The site on this Bacillus acyl carrier protein poses a problem of mixed charge. One helix sets the hydrophobic L11, I12 and V16 among K7, K8 and D15, with the acidic E18, E20 and E22 close by. Another helical stretch places R50 among E43, E47 and E49. A binder has to cover small nonpolar patches while accommodating charges of both signs, which are costly to shield from water without a partner.

Target sequence: MSETISKKVRLIISDVAEMEIEQIDFNSDLIDDLGIDSMMTLEIVTELERTFHIKLEEEELQDITDVNSVIEVVSKKIK

Starting antibody Fv: VH: QVQLQESGGGLVNLGGSMTLSCVASGFSFEDREMSWVRQTPEKTLELVAAIDDEGEDAYYPDTLKGRVTISRDNAKKTLYLQMSSLNFEDTALYYCARFHFKSYSFGYWGQGTTVTVSS VL: DIELTQSPPSLPVSLGDQVSISCRSSQSLLDDVGTNLLHWYLQKPGQSPKLVIYKASNRASGVPDRFSGSGSGTDFTLKISRVAAEDLGLYFCSQSLQLPFTFGSGTKLEIK

Numbering runs sequentially along each chain. Binder residues are marked VH or VL, and unmarked residues belong to the target. Each variant is compared with the reference, the best design up to that point. All structures and effects come from a prediction model and may not reflect real binding.

Problem: Does VH R32K, in CDR-H1, impair predicted binding to the target?

Solution: Yes, severely. The arginine lies against L11 and forms a salt bridge with D15, whereas the lysine variant cannot be placed reliably on the target. The charge is conserved, so the loss may reflect arginine's longer reach and flat guanidinium group, which can offer paired hydrogen bonds to a carboxylate.

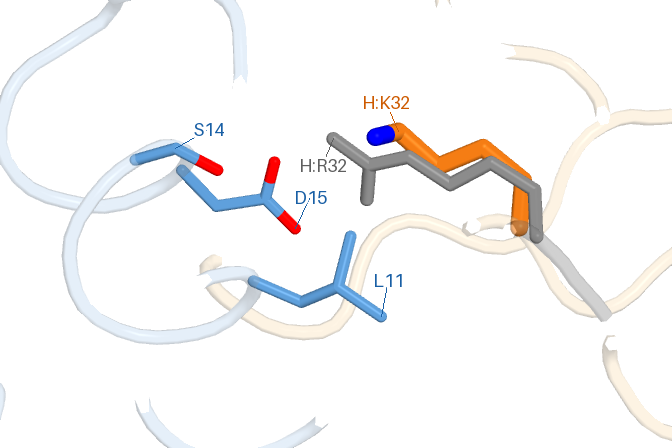
VH R32K is laid onto the earlier pose near L11, S14 and D15, with the old side chain gray, the new one orange and target residues blue. These views use one predicted model apiece and draw its polar contacts as dashes; the text follows the consensus of the predictions, so the two can differ.

Problem: Does the VL D31Y variant, altered in CDR-L1, show enhanced predicted affinity over the reference?

Solution: No, it is greatly diminished. The aspartate forms a salt bridge with R50, and with tyrosine the model finds no dependable binding mode. An aromatic ring can stack against arginine in principle, but here it seems a poor replacement for a small, negatively charged partner.

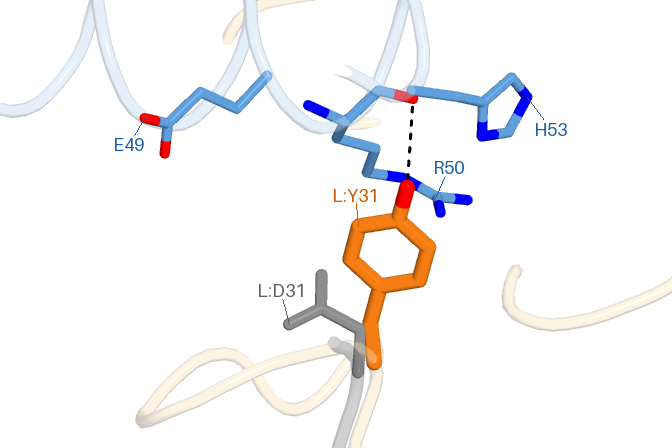
VL D31Y is shown with target residues E49, R50 and H53.

Problem: If the reference acquired VH E33I in CDR-H1, which way would predicted binding move?

Solution: Steeply downward. The glutamate only grazes K8, yet the isoleucine variant has no convincing placement. So slight a contact does not explain the result. The acid may help offset the nearby lysines, or a branched hydrophobic residue may disturb the loop.

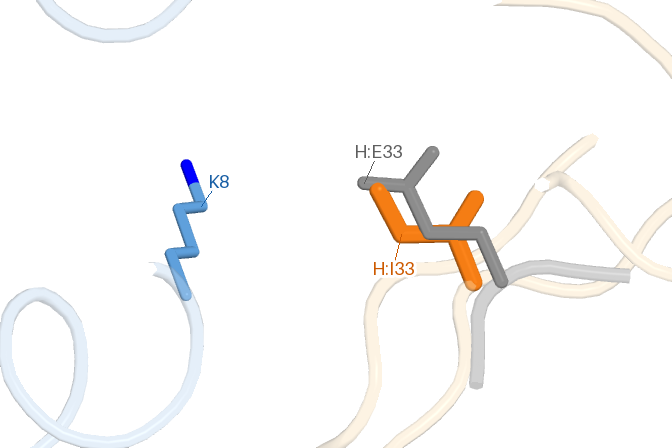
VH E33I is shown with target residue K8.

Problem: Does VL V33G, in CDR-L1, leave predicted binding unchanged?

Solution: No, it falls sharply. Valine nestles against T46, E49 and R50, and without it the modelled complex becomes uncertain. Even charged side chains have nonpolar stems that a small hydrophobic group can cover. Glycine gives up that cover and probably loosens the loop as well.

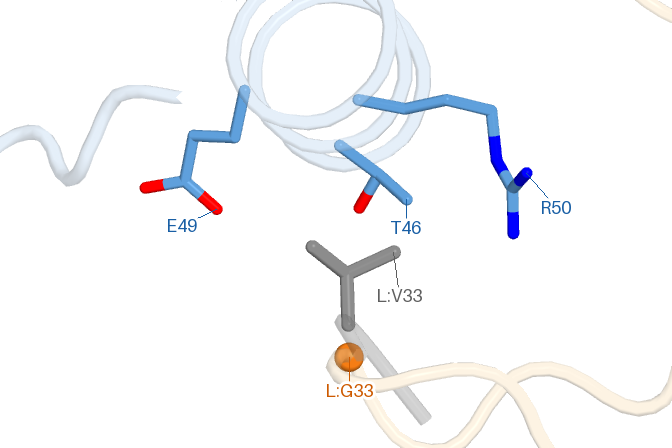
VL V33G is shown with target residues T46, E49 and R50.

Problem: Is predicted binding impaired by VL N58R, in CDR-L2?

Solution: No, it improves greatly. The asparagine has no consistent contact with the target, while arginine forms a salt bridge with E43. A long, positive side chain apparently reaches an acid that the short amide cannot, extending the interface without sacrificing an existing contact. This variant becomes the reference, and VL R58 is carried forward.

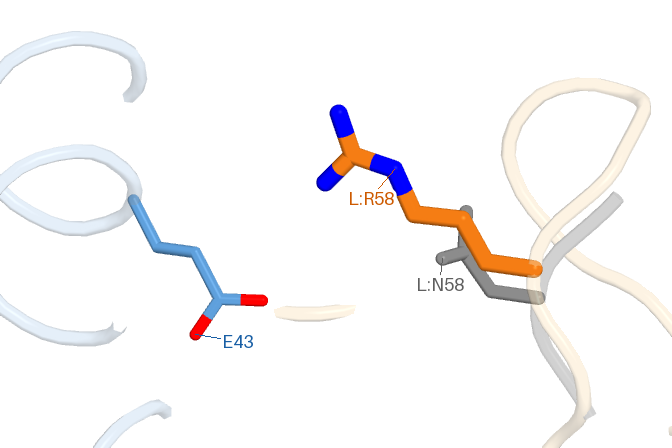
VL N58R is shown with target residue E43.

Problem: Does the VH S28L variant, altered in CDR-H1, have higher predicted affinity than the new reference?

Solution: No, much lower. Serine donates a hydrogen bond to E22, and the leucine variant yields no trustworthy complex. Leucine cannot donate that bond and would bring hydrocarbon up to a carboxylate, which plausibly accounts for the loss.

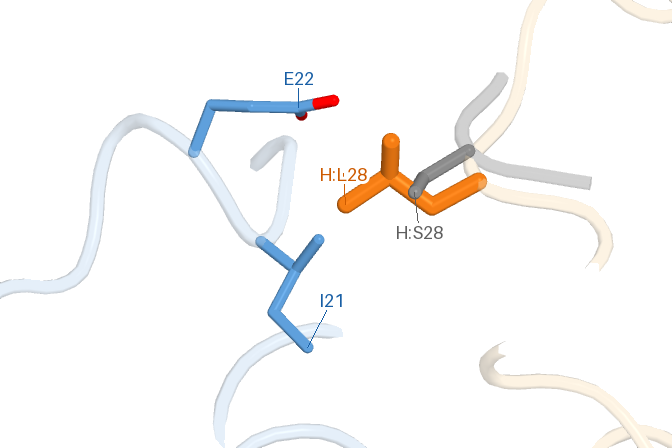
VH S28L is shown with target residues I21 and E22.

Problem: Suppose the reference acquires VL D31W. In which direction is binding expected to move?

Solution: Far downward. The aspartate that pairs with R50 is gone, and the model cannot settle on a binding mode. Tryptophan and tyrosine thus behave alike here. Both remove the charge and add bulk, so either the missing salt bridge or crowding could be responsible.

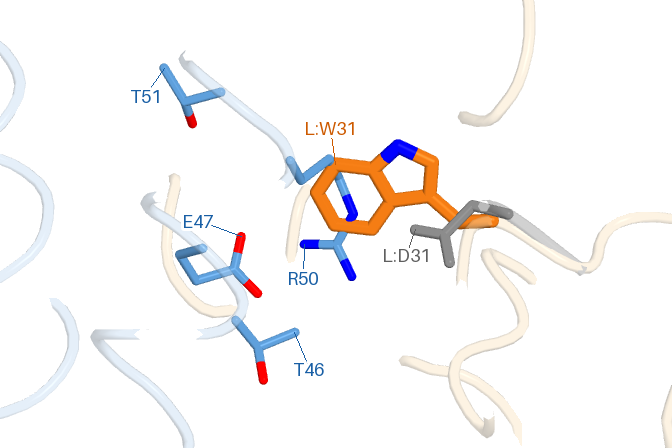
VL D31W is laid onto the earlier pose near target residues T46, E47, R50 and T51.

Problem: Does predicted binding stay the same with VH F101V, in CDR-H3?

Solution: No, it drops a long way. Phenylalanine rests against L11, I12 and D15, and its backbone forms a hydrogen bond with D15. With valine, the placement is unreliable. Hydrophobicity alone seems insufficient, perhaps because a short, branched side chain cannot span the patch that the ring covers.

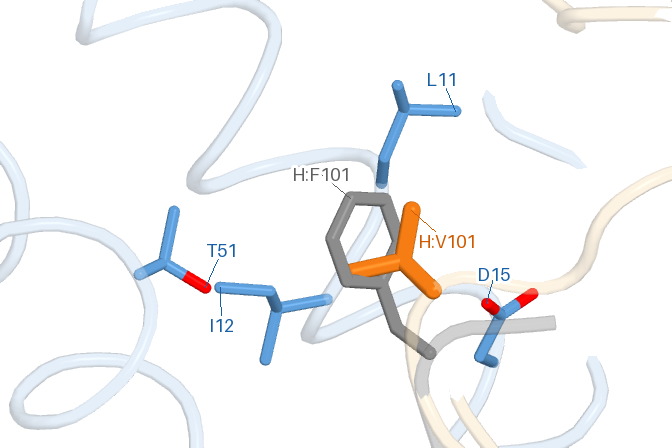
VH F101V is shown with target residues L11, I12, D15 and T51.

Problem: Does VH D53F, in CDR-H2, weaken predicted binding?

Solution: Yes, drastically. The aspartate forms a salt bridge with K7, and no credible complex emerges with phenylalanine. The substitution takes a countercharge away from the lysine and puts a large nonpolar ring in what is probably a polar niche.

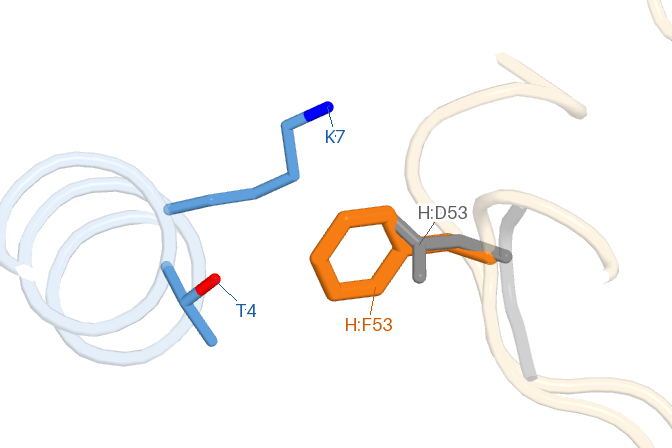
VH D53F is shown with target residues T4 and K7.

Problem: Is the VL V33Y variant expected to bind more tightly than the reference?

Solution: No, it is predicted to bind less well. Tyrosine keeps valine's contacts with E49 and R50 and adds a hydrogen bond to the backbone of E49, but loses the contact with T46. Together with the glycine result, this suggests that a compact nonpolar group fits best, and that an extra hydrogen bond need not repay a poorer fit.

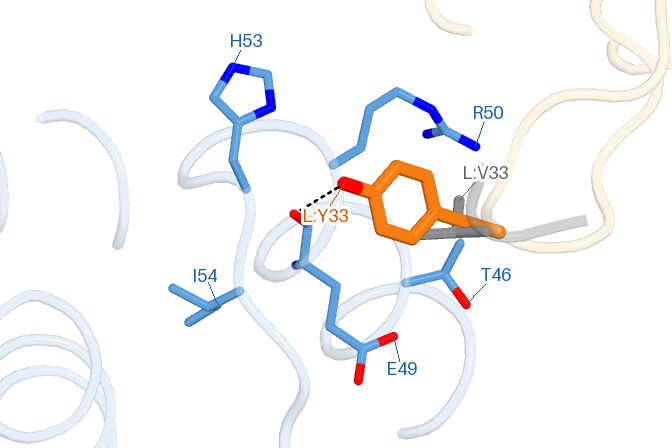
VL V33Y is shown with target residues T46, E49, R50, H53 and I54.

Problem: Where would predicted binding go if the reference took on VH Y104W in CDR-H3?

Solution: Down, by a wide margin. Both rings lie against R50, so the contacts do not explain the difference. One possibility is that the larger indole sits awkwardly among the VL residues that also gather around this arginine.

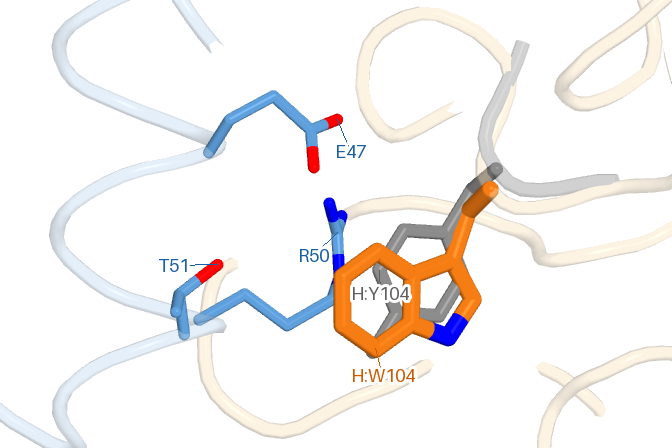
VH Y104W is shown with target residues E47, R50 and T51.

Problem: Does VH D31W, in CDR-H1, leave computed binding where it is?

Solution: No, it goes down. The aspartate contacts K7 and I21 and forms a salt bridge with K7, although it sits near the like charge of E22. Tryptophan touches K7, R10, L11 and I21, and VH E30 gains a backbone hydrogen bond to K7. The broader contact and the relief from repulsion apparently fail to make up for the lost salt bridge.

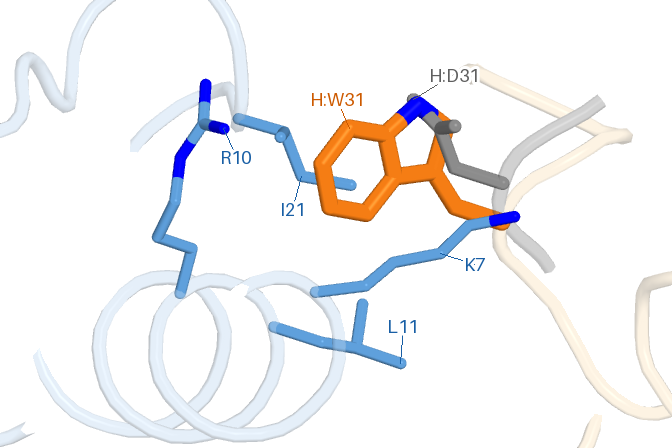
VH D31W is shown with target residues K7, R10, L11 and I21.

Problem: Does VH G26I, in CDR-H1, harm predicted binding?

Solution: Yes, badly. The glycine only brushes E20, but the isoleucine variant cannot be positioned with any assurance. Target contacts offer little explanation. Glycine permits backbone angles that isoleucine resists, so the substitution may reshape the loop bearing VH D31 and VH R32.

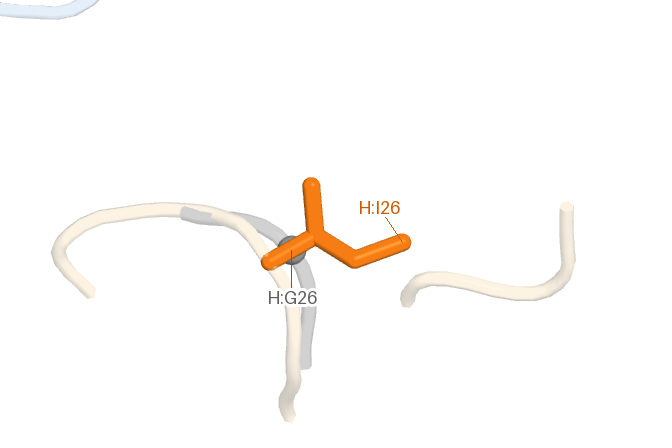
VH G26I is shown, with no target residue close enough to be drawn.

Problem: Does the VH F101N variant surpass the reference in predicted affinity?

Solution: No, it falls far short. The ring that covers L11 and I12 beside D15 gives way to a small polar amide, and the binding mode becomes doubtful. Since valine also fares poorly, the feature missing from both may be a broad aromatic face.

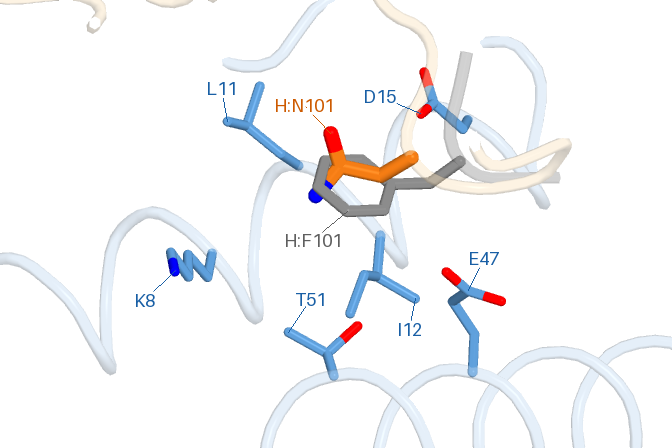
VH F101N is shown with target residues K8, L11, I12, D15, E47 and T51.

Problem: Were the reference to acquire VH D31S, which way would modelled binding shift?

Solution: Sharply downward. Serine touches K7 and L11 but lacks aspartate's salt bridge with K7 and its contact with I21. The side chains of VH H100 and VH F101 also lose their close contact with D15, hinting at a wider shift. Neither neutral replacement matches aspartate, which suggests that its charge matters, and tryptophan's larger surface may explain its milder loss.

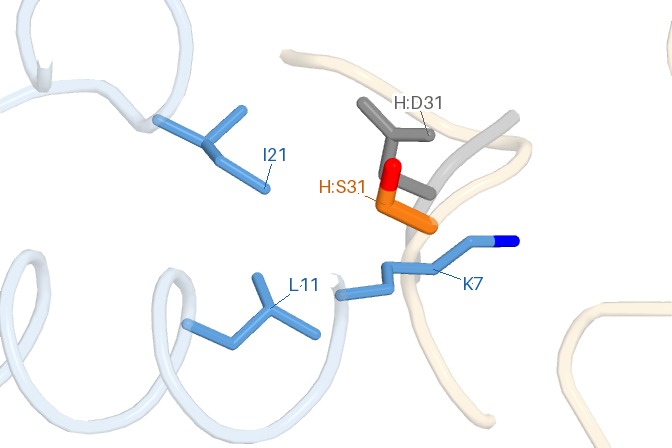
VH D31S is shown with target residues K7, L11 and I21.

Problem: Does VH F101Y leave predicted binding unchanged?

Solution: No, it goes up. Like phenylalanine, tyrosine lies against L11, I12 and D15 and makes the backbone hydrogen bond to D15. Keeping the ring fits the lesson of valine and asparagine, but the unchanged contacts do not explain the gain. The hydroxyl may simply suit the polar surroundings of the patch. This variant becomes the reference.

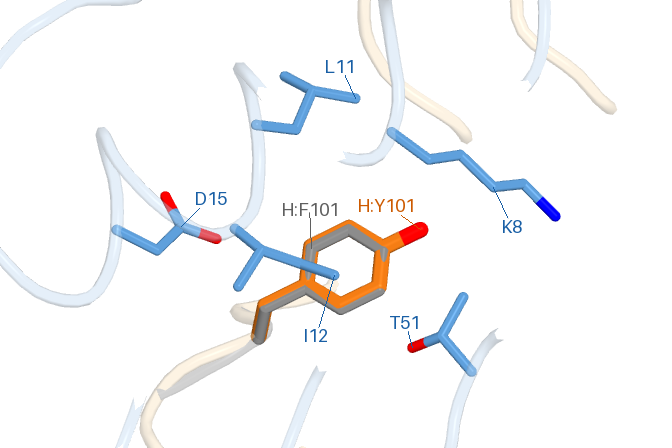
VH F101Y is shown with target residues K8, L11, I12, D15 and T51.

The best design overall combines VL N58R with VH F101Y and is predicted to bind far better than the starting antibody, with moderate confidence in its modelled interface.

Final sequence: VH: QVQLQESGGGLVNLGGSMTLSCVASGFSFEDREMSWVRQTPEKTLELVAAIDDEGEDAYYPDTLKGRVTISRDNAKKTLYLQMSSLNFEDTALYYCARFHYKSYSFGYWGQGTTVTVSS VL: DIELTQSPPSLPVSLGDQVSISCRSSQSLLDDVGTNLLHWYLQKPGQSPKLVIYKASRRASGVPDRFSGSGSGTDFTLKISRVAAEDLGLYFCSQSLQLPFTFGSGTKLEIK

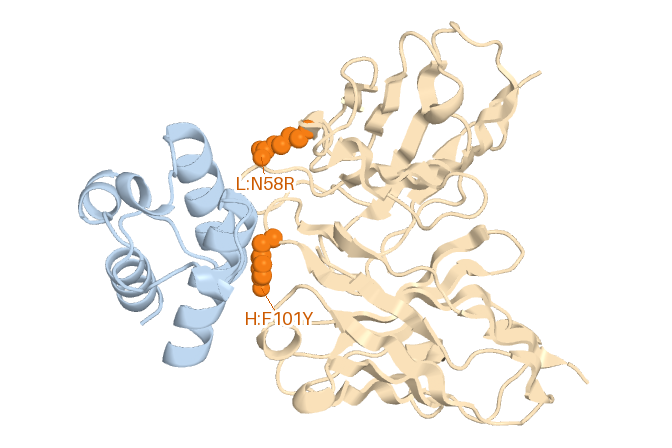
The whole final complex has the target in pale blue, the binder in pale orange and the side chains that differ from the start as orange spheres.

For this target, the predictions favor an aromatic ring over L11 and I12, surrounded by well-matched charges. That ring belongs at VH 101, with tyrosine preferred. K7 is met by aspartates at VH 31 and VH 53, and D15 by arginine at VH 32. VH H100 also touches D15 and VH K102 pairs with E18, though neither position is varied here.

On the other helix, the predictions favor enclosing R50 with aspartate at VL 31, compact valine at VL 33 and tyrosine at VH 104, alongside the untested VL T35 and VL L37. VL K55, also untested, pairs with E47. Arginine is preferred at VL 58, where it can reach E43, and serine at VH 28, where it can hydrogen-bond to E22, although neither contact persists in the final model.

The predictions disfavor trading salt-bridging acids for neutral residues, shrinking the ring at VH 101, and assuming that lysine can stand in for arginine or tryptophan for tyrosine. They also argue against bulky hydrophobic replacements for VH G26, VH S28 and VH E33, however little these residues appear to touch the target.